The target is the DUF38 domain-containing protein from Didymodactylos carnosus.

Target sequence: MYLDYLITWSNVKKIMFDDALMVYGAIPSNVLLESIKRVMNTLETMQLDAQNLIELFDNKEIKLDKVEYIKITRNDDDCHPITFKFTQQLCDLLPKLKQLHICSIRSSDEALLIISSFHQQLTYIQLRSGFELFTKDFLVNLEDNTLRCRIDYNGLGLSVWCG

Starting minibinder: MTVTDVLSSTDDFVQSQPDVSSDDKAEAKDLVSKLKDQIANPESFDKDLYKGYLKDLMKLLVKIVKDTGKGKNEIGEKFVALAIILQQA

This is the structural model for those sequences.
Amino acid sequence: MYLDYLITWSNVKKIMFDDALMVYGAIPSNVLLESIKRVMNTLETMQLDAQNLIELFDNKEIKLDKVEYIKITRNDDDCHPITFKFTQQLCDLLPKLKQLHICSIRSSDEALLIISSFHQQLTYIQLRSGFELFTKDFLVNLEDNTLRCRIDYNGLGLSVWCG
Amino acid sequence: MTVTDVLSSTDDFVQSQPDVSSDDKAEAKDLVSKLKDQIANPESFDKDLYKGYLKDLMKLLVKIVKDTGKGKNEIGEKFVALAIILQQA
């Protein structure tokens, strides 16, 4: 096993953080921004906390043109609401996004907004909640019959295949 | 840069910072030494310890930037490199 390999920034395609690391050692926005600038032309897969992601929305220098998968973690104590503005800013930042995973969904309205905003653009959406949000009653409220959905984790999760 | 180069560069940077506490400097040196020992001894490599030391070093770098407000670019580069190393471990 060769552990002392050469690290090449121009080939970085994936940055994922352990959820525990994001909770206990949240990345300061300035550290994150400079790191993203180094890899933004090659990055395809990423995981970020929602607070860090919102801070990227304000930076005109950042376009993540190759990112096709993002997992968005949300801290229970400081989670910003998922609004229509958020969904538009996410599309602007990640124009090639195909798969979206969002944690800590807090209401049916929030889940439906995400699905309605992205189902025509993405191939896959995964939502997680801290309580049994995703029930058969939730599925009745989905009006788009072209979506294939699976309730996961006893109603704590929803998988949506969009196309 | 190799993984060892990133680790040495990280330690050197932390040690050179006048505003970093002696406790944090000692911790950085200790973590880097332990990581280098894992790399140098593949026959006794412990993946869980290696990942733990990497995570602890990354957390320490974040703390240092928060505490001092300095070294953002240099530490940001080290942090992303360490995240890549952790992902591939």
């Amino acid at each position: 096993m060769y552990l002392d390999y050469l690290i090449t920034w121009s080939n970085v395609k994936k940055i994922m953080f352990d959820d525990a690391l994001m909770v206990y050692g949240a990345i300061p926005s300035n550290v994150l921004l400079e790191s993203i600038k180094r890899v933004m032309n090659t990055l395809e897969t990423m995981q970020l906390d929602a607070q860090n992601l919102i801070e990227l929305f304000d930076n005109k220098e950042i376009k993540l043109d190759k990112v096709e998968y993002i997992k968005i973690t949300r801290n229970d104590d400081d989670c910003h609401p998922i609004t229509f503005k958020f969904t538009q800013q996410l599309c602007d930042l990640l124009p090639k996004l195909k798969q979206l995973h969002i944690c800590s969904i807090r209401s049916s309205d929030e889940a439906l907004l995400i699905i309605s905003s992205f189902h025509q653009q993405l191939t896959y959406i995964q939502l997680r909640s801290g309580f049994e949000l995703f029930t058969k009653d939730f599925l009745v409220n989905l009006e788009d019959n072209t979506l294939r959905c699976r309730i996961d984790y006893n109603g704590l999760g929803l998988s949506v295949w969009c196309g | 840069m190799t993984v060892t180069d990133v680790l040495s560069s990280t330690d050197d940077f932390v040690q050179s910072q006048p505003d970093v506490s002696s406790d944090d400097k000692a911790e950085a040196k200790d973590l880097v030494s332990k990581l280098k020992d894992q790399i140098a001894n593949p026959e006794s490599f412990d993946k869980d310890l290696y990942k733990g030391y990497l995570k602890d070093l990354m957390k320490l770098l974040v703390k240092i930037v928060k505490d001092t407000g300095k070294g953002k670019n240099e530490i940001g580069e080290k942090f992303v490199a360490l995240a890549i190393i952790l992902q591939q471990a």

Every structure and every shift in binding described here is a computed prediction, not a measurement.

## Design 1: A81E and A83N

What happens when two alanines in the binder's fourth helix become polar?

Prediction: The modelled interface improves, and this design becomes the incumbent, the best so far and the basis for further mutations. Asn83 keeps alanine's packing against target Phe17 and adds a hydrogen bond to the backbone of target Met16. Glu81 only grazes target Trp9, where Ala81 packed. The new bond is a plausible source of the gain, but the two mutations are not tested separately.

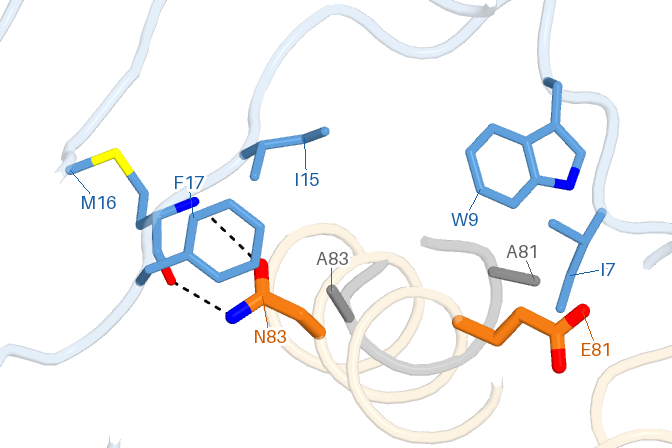
A83N and A81E near target Trp9, Met16 and Phe17, with old side chains gray, new ones orange and target residues blue. Each close-up shows one of several predicted models, with close polar atoms joined by dashes; a bond that most other predictions lack is treated as absent in the text.

## Design 2: V3K and P42V

How does the binder fare with lysine in its first helix and valine replacing a loop proline?

Prediction: The modelled interface deteriorates, so the incumbent stays. Val3 packs against target Asp4, Tyr5 and Ile7 and makes backbone hydrogen bonds to the first two, while Pro42 just brushes target Met1 and Leu3. The mutant cannot be placed reliably, so its contacts are unknown. A long, charged lysine may fit poorly where valine sat, though P42V could also contribute.

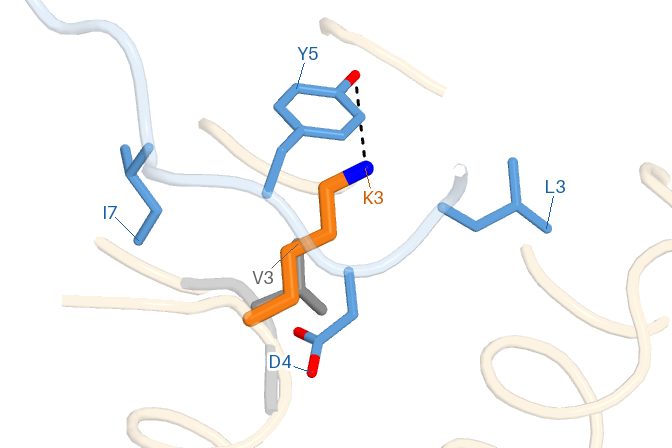
V3K beside target Leu3, Asp4, Tyr5 and Ile7.

## Design 3: M1F

Does an aromatic ring at the binder's N-terminus make a difference?

Prediction: The modelled interface holds about level, and Met1 stays. Phe1 keeps the backbone hydrogen bond with target Ile7 and adds packing against target Ile7 and Trp9. Other contacts shift both ways, and losses such as binder Val3's backbone bond to target Tyr5 may offset the gains.

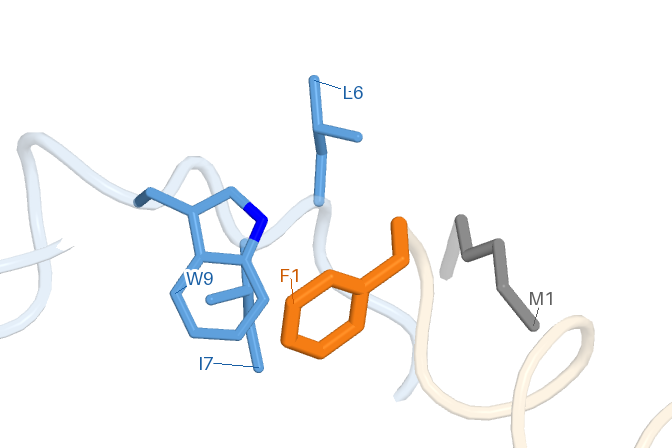
M1F with target Leu6, Ile7 and Trp9.

## Design 4: T4V

What if Thr4, in the binder's first helix, trades its hydroxyl for a methyl group?

Prediction: Little changes in the modelled interface, and the mutation is dropped. Valine keeps the backbone hydrogen bond to target Asp4 and replaces threonine's side-chain bond with packing. Some contacts shift elsewhere, but the hydroxyl appears dispensable.

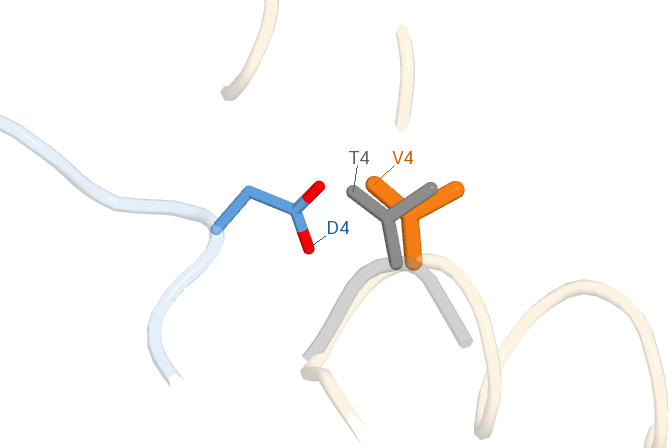
T4V next to target Asp4.

## Design 5: M1P

What does proline do as the binder's first residue?

Prediction: The modelled interface is essentially unchanged, leaving the incumbent in place. Proline makes the same backbone hydrogen bond with target Ile7 as methionine, which suggests that the main chain does the work here.

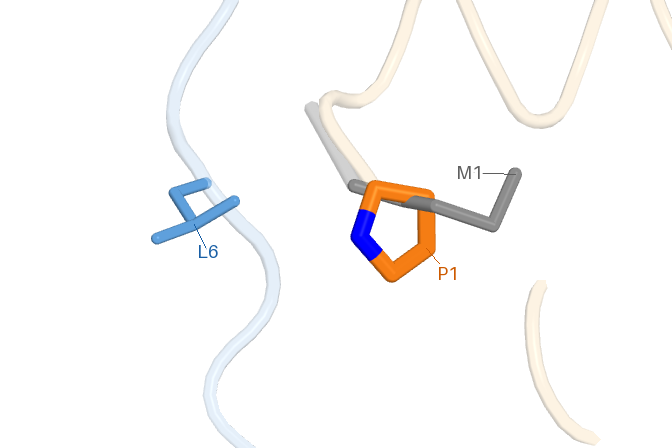
M1P near target Leu6.

## Design 6: Q38E and I39L

How do two conservative mutations in the binder's second helix play out?

Prediction: They leave the modelled interface much as it was, and neither is kept. Glu38, like glutamine, only skims target Leu3. Leu39 still packs against that leucine but lacks isoleucine's contact with target Asp4, apparently at little cost.

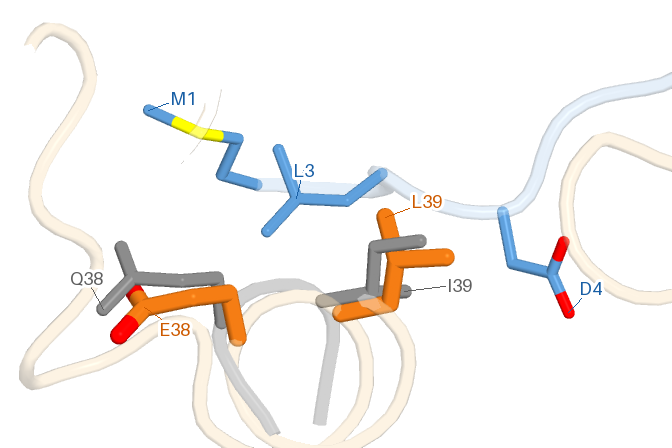
I39L and Q38E with target Met1, Leu3 and Asp4.

## Design 7: Q87F

What comes of placing phenylalanine near the end of the binder's fourth helix?

Prediction: The modelled interface improves, and Q87F joins the incumbent. Gln87 packed against target Met16, whereas Phe87 lies against both Met16 and Lys14 of the target. A broad ring probably suits the nonpolar surface offered by methionine and the hydrocarbon stem of lysine. The gain comes even though binder Gln88 loses its packing against target Tyr5.

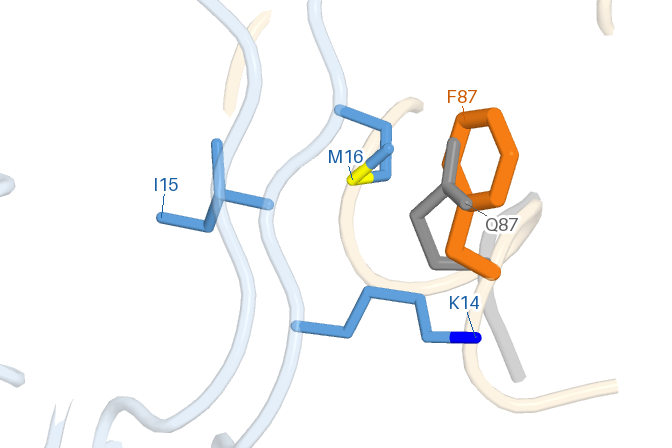
Q87F beside target Lys14, Ile15 and Met16.

## Design 8: F79I

What if a ring earlier in that helix gives way to a smaller, branched side chain?

Prediction: With isoleucine the modelled interface improves, giving a new incumbent. Phe79 contacted target Phe17, Leu21 and Ile27; Ile79 gives up Phe17, keeps the other two and adds target Ala26. In the binder's third helix, Val62 now meets target Leu21 and Lys66 meets target Tyr24. The smaller side chain may let both helices settle closer to this hydrophobic stretch.

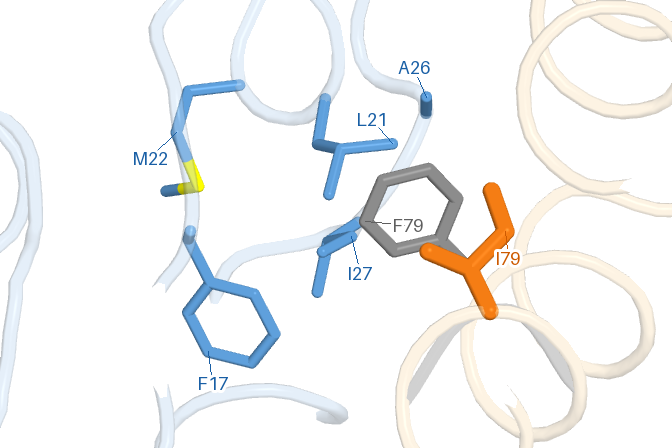
F79I among target Phe17, Leu21, Ala26 and Ile27.

## Design 9: M1P

Does an N-terminal proline behave differently now that the binder carries Ile79 and Phe87?

Prediction: Once again the modelled interface holds steady, and methionine is retained. The backbone hydrogen bond with target Ile7 persists with either residue.

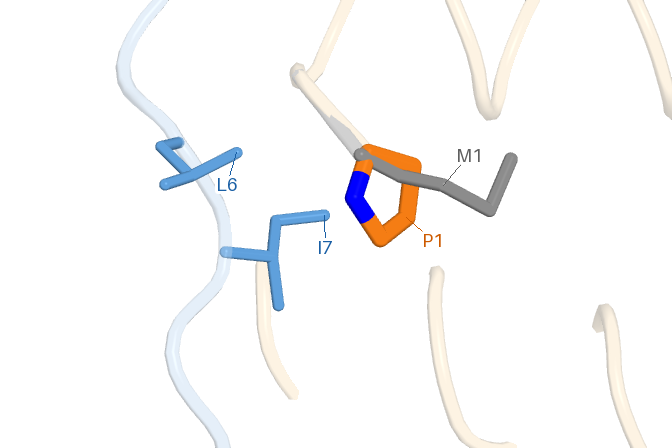
M1P alongside target Leu6 and Ile7.

## Design 10: K66M and F87I

What follows from pairing methionine in the binder's third helix with isoleucine in its fourth?

Prediction: The modelled interface deteriorates sharply, and both mutations are discarded. Lys66 rested against target Tyr24, but Met66 finds no lasting partner. Ile87 keeps phenylalanine's contacts with target Lys14 and Met16 and even adds Ile15. Elsewhere, despite some new contacts, binder Val62 and Ile79 both lose target Leu21, and Ile79 also loses target Ala26. Loosening that patch may explain the drop, though neither mutation can be blamed alone.

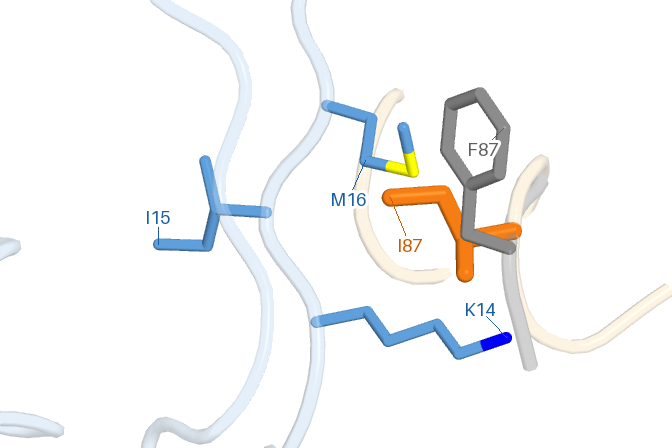
F87I with target Lys14, Ile15 and Met16.

## Design 11: I84F

How does a larger, aromatic side chain fare at position 84 of the binder's fourth helix?

Prediction: The modelled interface deteriorates severely, so Ile84 stays. Both residues pack against target Trp9 and Val12, so the immediate partners do not explain the result. Farther away, some contacts form, while binder Val6, Val62 and Lys66 lose target Ile7, Leu21 and Tyr24, respectively. The bulky ring may be shifting how the whole binder sits.

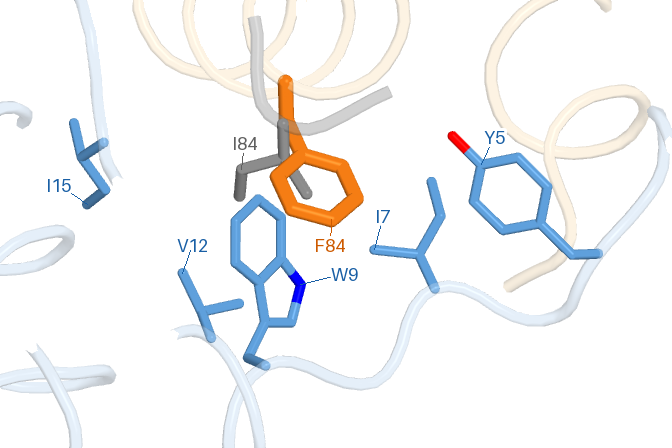
I84F amid target Ile7, Trp9, Val12 and Ile15.

## Design 12: Q38M

Does it matter if Gln38, in the binder's second helix, becomes hydrophobic?

Prediction: The modelled interface shows no real change, and the incumbent stands. Methionine, like glutamine, makes only glancing contact with target Leu3. This position is probably too peripheral for its chemistry to count.

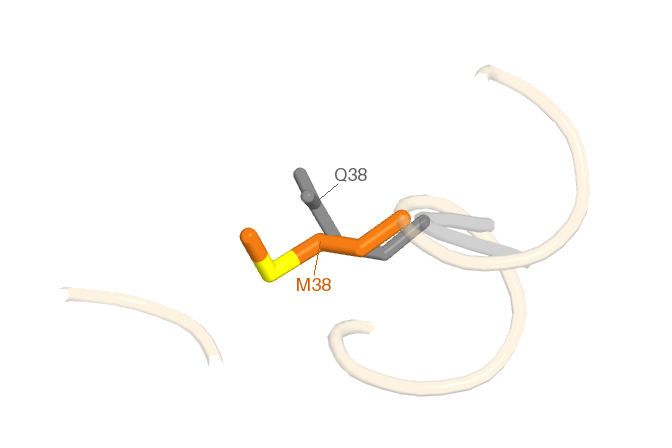
Q38M, with no target residue near enough to be drawn.

## Design 13: I84L

What happens when binder Ile84 keeps its size but changes its branching?

Prediction: The modelled interface deteriorates, though less than with phenylalanine, and isoleucine is kept. Leu84 still contacts target Trp9 and Val12 and also reaches target Ile15. Binder Val80 gains target Ile27, while binder Ile79 loses target Ala26. These contacts offer no clear explanation, but the two mutations at position 84 together suggest that isoleucine's particular shape matters.

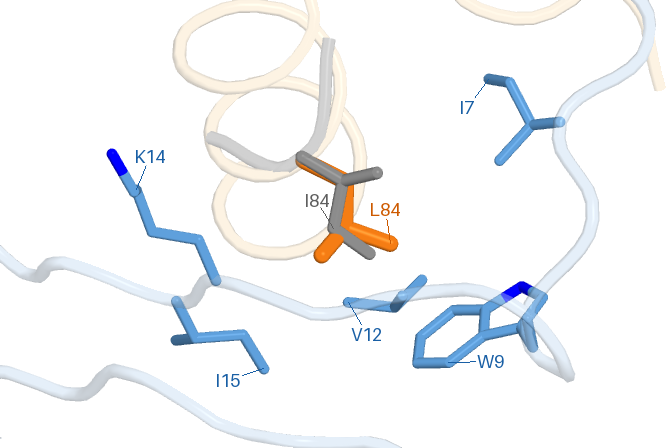
I84L near target Trp9, Val12 and Ile15.

## Design 14: F87A

What is the effect of trimming binder Phe87 to alanine?

Prediction: Without the ring, the modelled interface deteriorates, and the incumbent keeps Phe87. Ala87 still touches target Lys14 but no longer reaches Met16, supporting the idea that covering both is useful. Packing also rearranges at a distance: target Leu21 exchanges binder Val62 and Ile79 for Lys55 and Lys59, and binder Lys66 loses target Tyr24.

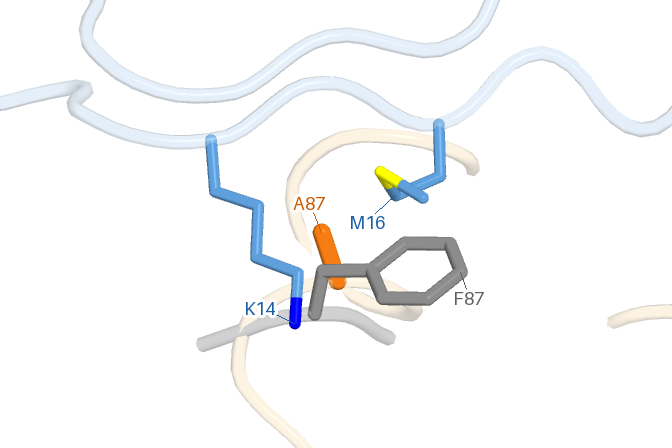
F87A beside target Lys14 and Met16.

## Design 15: M1Y

What does tyrosine, with both a ring and a hydroxyl, do at the binder's N-terminus?

Prediction: The modelled interface stays about the same, so the mutation is not adopted. Tyr1 keeps the backbone bond with target Ile7, packs against that residue and hydrogen-bonds to target Trp9, while binder Val6 loses its contact with target Ile7. Extra contacts at a potentially mobile chain end may be worth little.

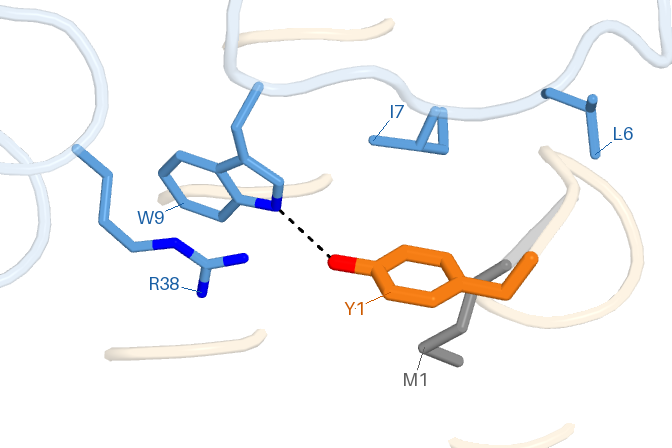
M1Y with target Leu6, Ile7, Trp9 and Arg38.

## The final design

The overall best is design 8, which carries F79I, A81E, A83N and Q87F. Its modelled interface is far better than the starting binder's and is predicted with confidence.

Final sequence: MTVTDVLSSTDDFVQSQPDVSSDDKAEAKDLVSKLKDQIANPESFDKDLYKGYLKDLMKLLVKIVKDTGKGKNEIGEKIVELNIILFQA

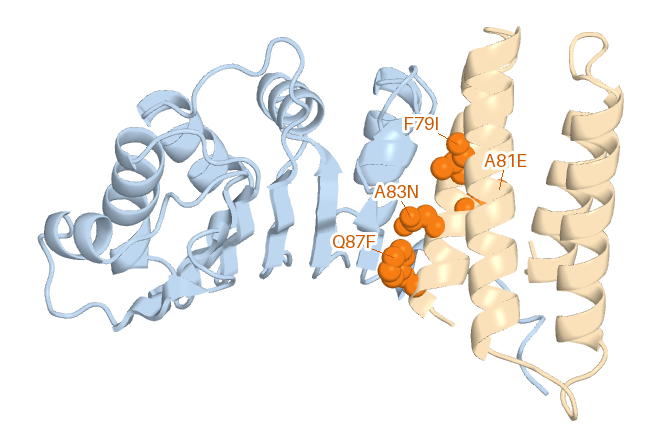
The final complex, with the target pale blue, the binder pale orange and the side chains that differ from the start as orange spheres.

## What this target wants

The predictions favor a binder whose fourth helix lays well-fitted hydrophobic side chains against the target. Isoleucine is preferred over phenylalanine at position 79, facing target Leu21, Ala26 and Ile27, and over both leucine and phenylalanine at 84, facing target Trp9 and Val12. Position 87 does best with an aromatic ring across target Lys14 and Met16. Among these, Asn83 supplies a hydrogen bond to the target's Met16 backbone, although its benefit is seen only together with Glu81.

Two other regions support that helix in the models. Binder Val62 and Lys66 cover target Leu21 and Tyr24, and the binder's first few residues hold target Asp4, Tyr5 and Ile7, largely through backbone hydrogen bonds. The mutations tried at binder positions 1, 4, 38 and 39 make little difference.

The predictions argue against enlarging or rebranching Ile84, shrinking Phe87 to alanine, and the pairs V3K with P42V and K66M with F87I. They appear to reward the shape of each side chain in the central helix more than the mere addition of contacts.